# Mutating an antibody Fv against a DUF6916 domain-containing protein

The target is a DUF6916 domain-containing protein from Oxalobacteraceae.

Target sequence: MTISLEQVHPLIGNKFQLETSNGVMHLELVEAEERPRRGIPENFRTPLLLIFAGSSRQPLAQDNYFVEHPALGRHVWTIAPTLADHAKGQYQRPHEDGGTCVYYQVFFN

Starting Fv, numbered sequentially along each chain: VH: QVQLVQSGAEVKKPGASVKVSCKGSGYSIKRSLVHWVRQAPGQRLEWIGEIVPALSFTKYNQKFKGRVTLTVDISASTAYMELSSLRSEDTAVYYCARIYFGRRGREIDIIWGQGTLVTVSS VL: DVVMTQSPLSLPVTPGEPASISCRSSQSLLYLYSPMPLNWYLQKPGQSPQLLIYGVSNRASGVPDRFSGSGSGTDFTLKISRVEAEDVGVYYCMQHDDYSATFGQGTKVEIK

Predicted starting complex, target first:
Amino acid sequence: MTISLEQVHPLIGNKFQLETSNGVMHLELVEAEERPRRGIPENFRTPLLLIFAGSSRQPLAQDNYFVEHPALGRHVWTIAPTLADHAKGQYQRPHEDGGTCVYYQVFFN
Amino acid sequence: QVQLVQSGAEVKKPGASVKVSCKGSGYSIKRSLVHWVRQAPGQRLEWIGEIVPALSFTKYNQKFKGRVTLTVDISASTAYMELSSLRSEDTAVYYCARIYFGRRGREIDIIWGQGTLVTVSS
Amino acid sequence: DVVMTQSPLSLPVTPGEPASISCRSSQSLLYLYSPMPLNWYLQKPGQSPQLLIYGVSNRASGVPDRFSGSGSGTDFTLKISRVEAEDVGVYYCMQHDDYSATFGQGTKVEIK
């Protein structure tokens, strides 16, 4: 399925449900942006990057996961840990479960 | 110049329905999130619901569950709010607001319509 | 539902002086979000509302830097460093979660 920036950008701040071997968990969509095409053919999509936030208490390895949101339905996405932000003086933000926030990316190319 | 123009004032009887339109120019409605908000005389702002035009995905304030329907016509760049089973308490100015997002998702702009007075009286 | 409570409800000011408006939520908004789900709006007399601050502390396009927002958890503040005559109107805080949005009662700012 082709996911577009127009579909996902209004969903920033929304929680997405993931199925894992340890049960159901949630990630929050915190960023969505199109990336440079860098000369790819016009019939190929513009790359789309999504950044999700999750809890350090439920870390995810890079893998394919079932991901669900009521507006988008159910998908299989490759989710990989990332160092989304480590600006000078910026520290980990608290997560709603008392852990720290960790980040993941989903890339569509 | 980006503008949102709402349909004109309406007078309704209890039990009727009203459909308010909100037409925009400039940015594509697909790159927006559309909120509907009302304000009864002398009262605070009250959120009615929202729609994601690219998905036709809606959320509603539970207070209005079953009485409100939000829709969009993408080609006409127009959003609609329909409120049924009107009561005198529904007398208010109804606003649409569109939150537009930049291509990289960090810039936001929010544009409000001018408001539509809906009066519900016996 | 999350209840948003503003203080004060009426704020007479003298131009050139600072002003501060408080907003408290009935539930903690202490989540890792970008942006955080708290906005400030101004409704000038006879006008539609306009966005001032989004995500607790980010000024909207065209908003003067005399406006600033701060806070976390349940307590949030809008400050105006030097009030101008054009700043009169009703200020609302608003939270937005996965299910709904809720406005505070409003704070009417007016010239003494």

Every structure and every effect on binding below is computed rather than measured.

## Mutant 1: light Y31N

Light Y31N, in CDR-L1, is predicted to be very harmful. In the parent, the starting Fv, the tyrosine rests against target E96, whereas the mutant cannot be placed on the target with confidence. Asparagine is polar but short, and plausibly cannot replace the broad surface of the ring. The parent keeps its tyrosine.

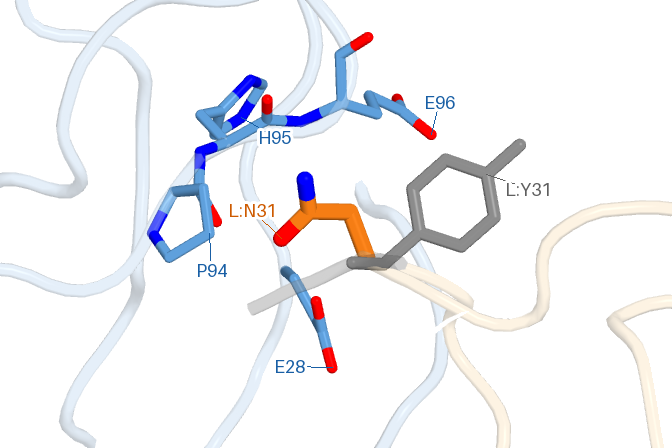
Light Y31N laid onto the parent's pose, with the old side chain in gray, the new one in orange and target E28, P94, H95 and E96 in blue. Each close-up shows one of several predicted models, with close polar atoms joined by dashes; the text goes by what most predictions agree on, which may be fewer bonds.

## Mutant 2: light D98S

With light D98S in CDR-L3, predicted affinity decreases sharply. The aspartate only grazes target G13, N14 and K15, yet the serine mutant has no reliable binding mode. A negative charge near target K15 may matter more than such slight contact suggests. The mutation is dropped.

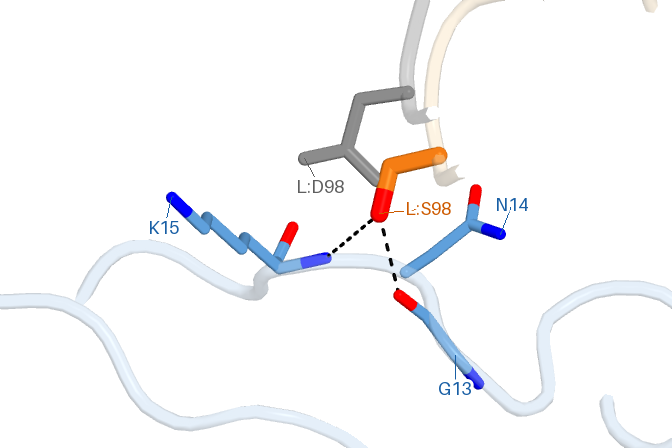
Light D98S beside target G13, N14 and K15.

## Mutant 3: heavy S32D

The modelled interface deteriorates badly with heavy S32D. This CDR-H1 serine just brushes target P10, and with aspartate the position of the Fv becomes uncertain. A carboxylate is costly to take out of water, and a proline offers it no compensating partner, which could account for the result. Serine stays.

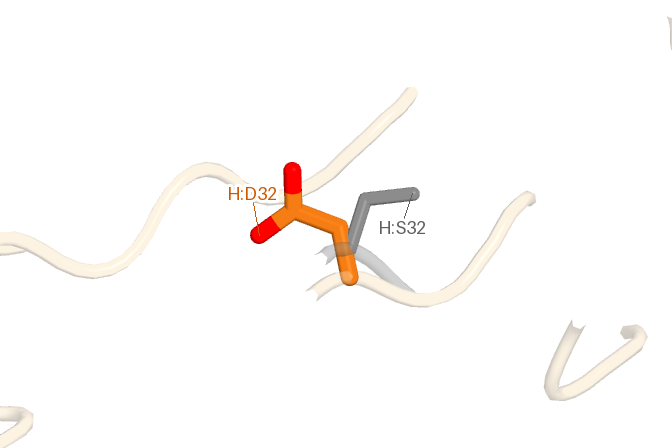
Heavy S32D, with no target residue near enough to be drawn.

## Mutant 4: light L32V

Predicted binding is greatly reduced by light L32V in CDR-L1. The leucine makes only glancing contact with target E28, R93 and H95, and the valine mutant yields no dependable complex. Those contacts hardly explain so large a loss, although valine branches close to the backbone and might alter the loop's shape. The parent is retained.

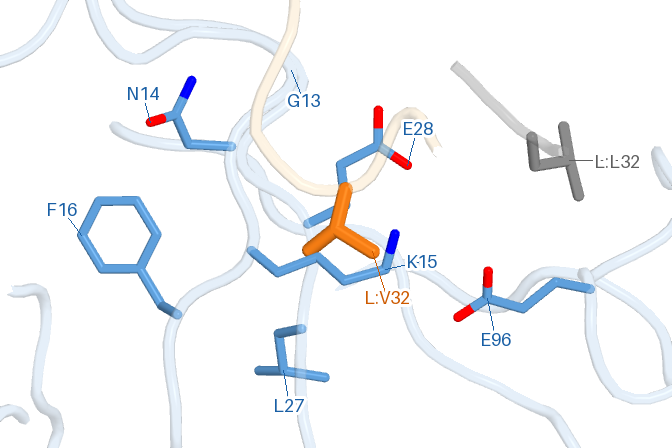
Light L32V superposed on the parent's pose, near target residues including G13, K15, E28 and E96.

## Mutant 5: light Y31L

Light Y31L brings a large decrease in predicted affinity. The parent's tyrosine lies against target E96, but with leucine no convincing pose emerges. Since neither a small polar residue nor an aliphatic one substitutes, this parent may depend on the tyrosine's flat ring, its hydroxyl or its reach. Leucine is not adopted.

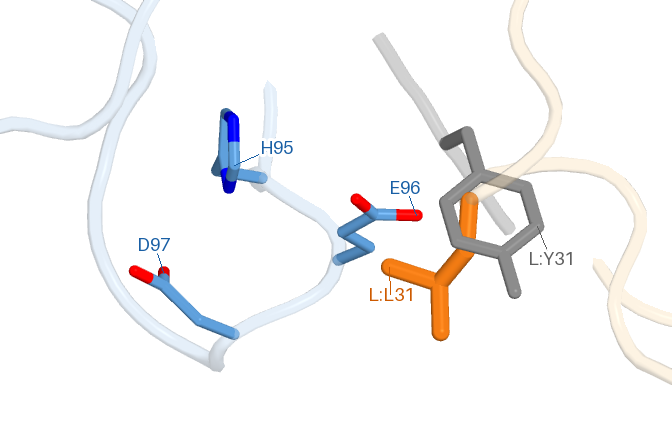
Light Y31L laid onto the parent's pose, with target H95, E96 and D97.

## Mutant 6: heavy L55I

Heavy L55I, in CDR-H2, is predicted to be strongly harmful. Leucine nestles against target Q7 and L72, while the isoleucine mutant cannot be positioned reliably. The two side chains share their size and hydrophobic character, so the likely difference is shape, with the branch moved nearer the backbone. Leucine remains.

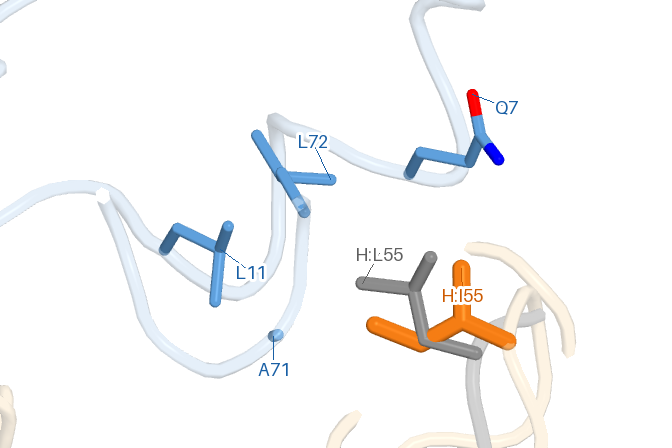
Heavy L55I among target Q7, L11, A71 and L72.

## Mutant 7: heavy L55Y

With heavy L55Y, the modelled interface deteriorates severely. Leucine's fit against target Q7 and L72 gives way to an uncertain pose. Tyrosine is longer, flatter and more polar, and together with the isoleucine result this suggests a site that is selective for leucine's outline. The mutant is set aside.

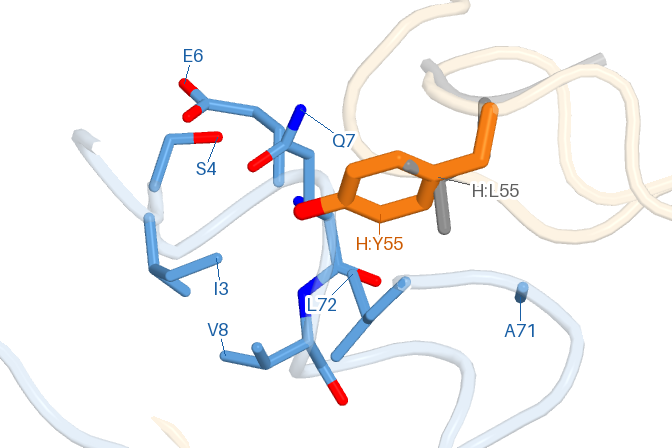
Heavy L55Y superposed on the parent's pose, near target residues including E6, Q7, A71 and L72.

## Mutant 8: heavy R31D

Heavy R31D reverses a charge in CDR-H1, and predicted binding is much reduced. The arginine leans on target E6 in the parent, whereas the mutant has no trustworthy placement. Repulsion between the new aspartate and that glutamate is a reasonable explanation, though the loss of a long packing side chain may also contribute. Arginine is kept.

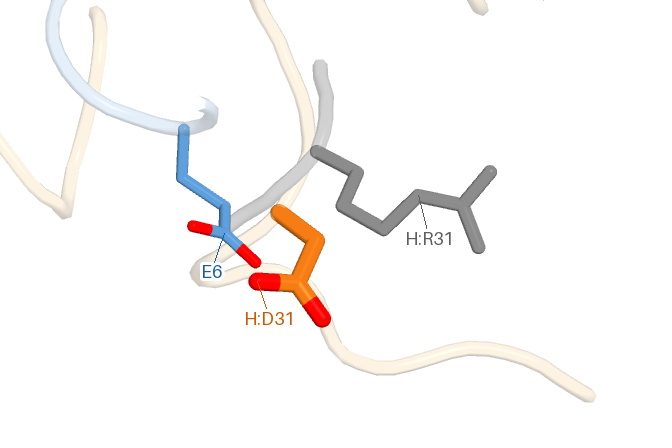
Heavy R31D laid onto the parent's pose, next to target E6.

## Mutant 9: light L32P

Predicted affinity decreases steeply with light L32P. The leucine merely skims target E28, R93 and H95, but the proline mutant does not settle into a credible complex. Proline restricts the backbone and removes its amide hydrogen, so a disturbance of CDR-L1 seems likelier than the loss of a key contact. The parent stands.

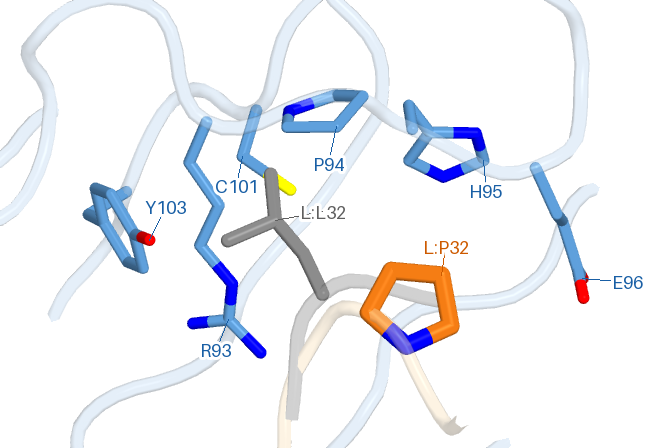
Light L32P with nearby target residues including R93, H95, E96 and Y103.

## Mutant 10: heavy F57Q

Heavy F57Q, in CDR-H2, is predicted to be highly harmful. The phenylalanine covers target H69, P70 and A71, and with glutamine the binding mode is left undefined. Proline and alanine present a nonpolar surface that probably suits an aromatic ring better than a flexible amide. The starting Fv is still the parent.

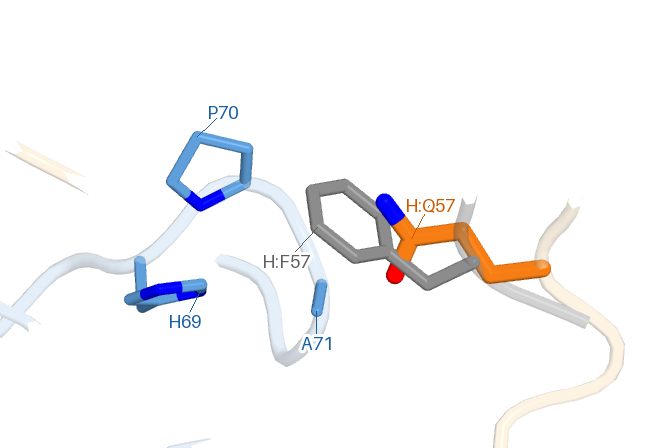
Heavy F57Q facing target H69, P70 and A71.

## Mutant 11: light P37R

Light P37R, in CDR-L1, is predicted to be helpful. The proline has no consistent contact with the target, whereas arginine reaches the backbone of target G13 and forms a hydrogen bond. Its long side chain and hydrogen-bond donors are well suited to an exposed carbonyl.

CDR-H3 also gains contacts. The backbone of heavy R103 hydrogen-bonds to target H9, and heavy R104 pairs backbone to backbone with target A32. Heavy R103 comes close to the like charge of target R35, but the gains apparently outweigh that cost. Either the arginine itself or release from proline's constraint could be responsible. This mutant becomes the parent.

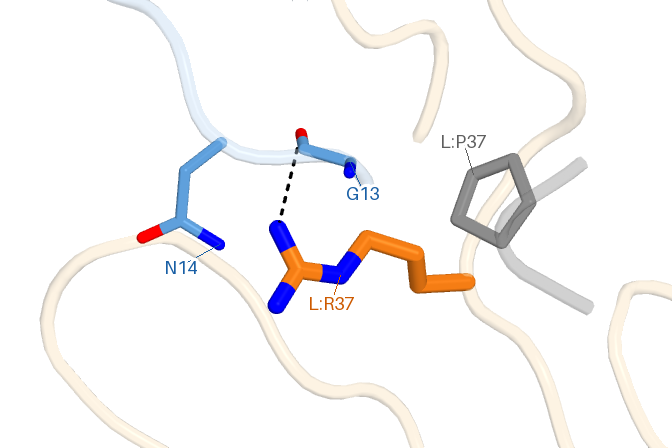
Light P37R beside target G13 and N14.

## Mutant 12: light D97N

Predicted affinity increases with light D97N in CDR-L3. Neither aspartate nor asparagine maintains a contact with the target, so the contacts do not explain the gain. Removing a charge while keeping nearly the same shape may act indirectly, through loop conformation or electrostatics. The mutation is carried forward alongside light P37R.

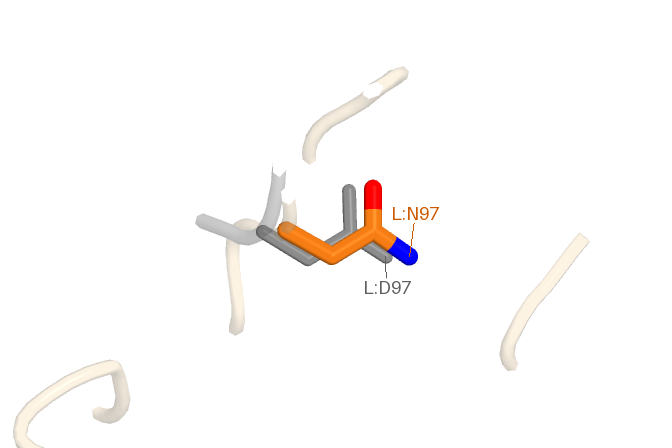
Light D97N, with no target residue within drawing distance.

## Mutant 13: light Y31N

Light Y31N, made this time in the parent carrying light P37R and D97N, reduces predicted binding. Here the tyrosine lies along target K15 and hydrogen-bonds to its backbone, while asparagine only grazes target E28.

Elsewhere, light D98 loses its salt bridge with target K15, and the backbone of light Y33 loses its hydrogen bond to target R93. Heavy R104 gains a hydrogen bond to target H86 and light S34 settles against target E28, evidently without making up the difference. Tyrosine is preferred in both parents despite having different partners, perhaps because asparagine lacks the reach for either. The parent is unchanged.

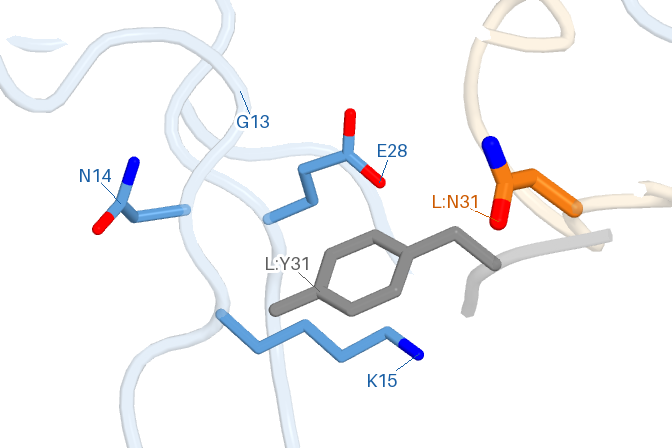
Light Y31N with target G13, N14, K15 and E28.

## Mutant 14: light M36L

The modelled interface improves with light M36L in CDR-L1. Neither side chain engages the target steadily, but contacts shift elsewhere. Heavy K30 gains a salt bridge with target E6, the backbone of heavy G105 hydrogen-bonds to target H9, and light L30 meets target E96. Light Y33 gives up its packing against target G54 and S55, along with its backbone hydrogen bond to target R93.

Leucine is less flexible than methionine and may seat the loop differently, adjusting how the whole Fv meets the target. This mutant is the new parent.

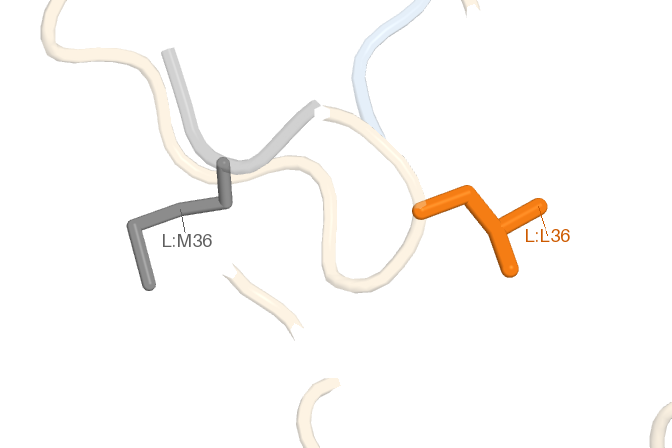
Light M36L with the earlier Fv laid onto the new pose and no target residue close enough to show.

## Mutant 15: heavy K30H

Heavy K30H, in CDR-H1, leaves predicted binding essentially unchanged. Lysine both packs against target E6 and forms a salt bridge with it, while histidine keeps only the packing. That salt bridge therefore seems to add little, as is common for ion pairs exposed to water. With no clear gain, the parent keeps lysine.

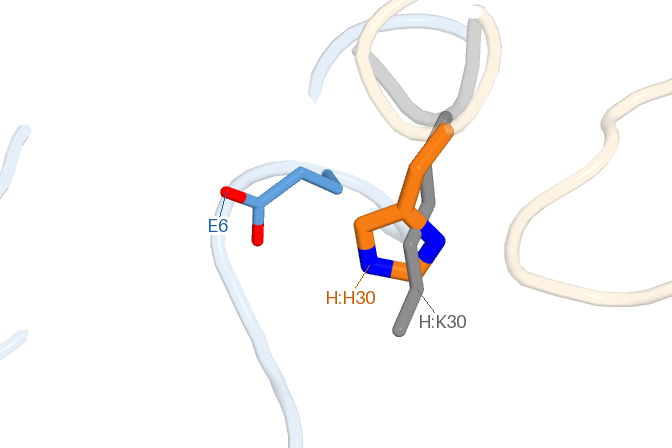
Heavy K30H next to target E6.

## Mutant 16: light L32T

Light L32T is predicted to be harmless, with no clear benefit. Leucine brushes target E28, and threonine makes similarly faint contact with target G13, E28 and R93. Heavy K30 and R31 lose their salt bridges with target E6, and light D98 loses its hydrogen bond to the backbone of target K15, all at little apparent cost.

Threonine branches just as valine does, so branching alone cannot explain the earlier light L32V result. Its hydroxyl may make the difference, or this parent may tolerate change better than the starting Fv. The mutation is not carried forward.

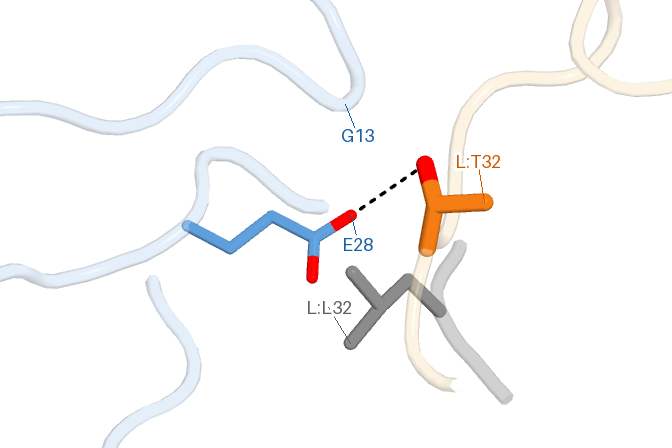
Light L32T beside target G13 and E28.

## The resulting Fv

The best design is mutant 14, which combines light P37R, D97N and M36L. Its predicted binding is greatly improved over the start, and its interface is modelled with confidence.

Final sequence: VH: QVQLVQSGAEVKKPGASVKVSCKGSGYSIKRSLVHWVRQAPGQRLEWIGEIVPALSFTKYNQKFKGRVTLTVDISASTAYMELSSLRSEDTAVYYCARIYFGRRGREIDIIWGQGTLVTVSS VL: DVVMTQSPLSLPVTPGEPASISCRSSQSLLYLYSPLRLNWYLQKPGQSPQLLIYGVSNRASGVPDRFSGSGSGTDFTLKISRVEAEDVGVYYCMQHNDYSATFGQGTKVEIK

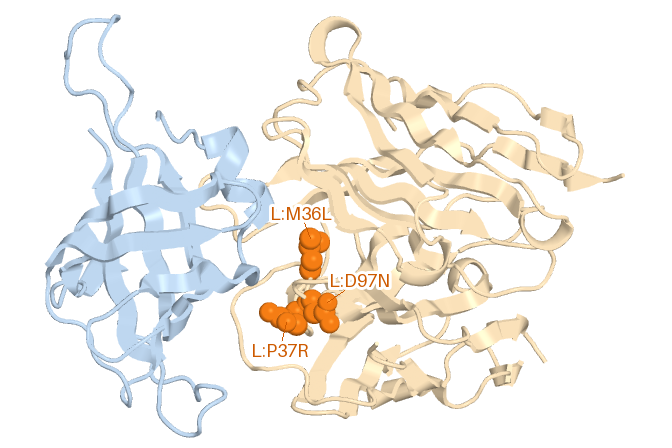
The whole final complex, with the target in pale blue, the Fv in pale orange and the side chains that differ from the start as orange spheres.

## What this target wants from a binder

The predictions favor closely fitted nonpolar side chains on the heavy chain. Heavy L33, V52 and F101 gather around target P10, heavy L55 fits against target Q7 and L72, and heavy F57 covers target P70 and A71. Of these, only the last two are tested: leucine is preferred to isoleucine or tyrosine, and phenylalanine to glutamine.

Around that patch, the models favor polar partners. Heavy R31 suits target E6, although its salt bridge and that of heavy K30 appear dispensable in the final design. Heavy K59 hydrogen-bonds to target N14, heavy R104 pairs with target E31, and the CDR-H3 backbone bonds to target H9 and A32. On the light chain, R37 and D98 reach the target backbone at G13 and K15, while light Y33 lies against target V30, A53, R93 and Y103.

Positions without steady contacts in the final model matter too: the predictions favor leucine at light 36, asparagine at light 97 and, in both parents tested, tyrosine at light 31. Judging from the starting Fv, they disfavor aspartate at heavy 31 or 32, serine at light 98, and valine or proline at light 32.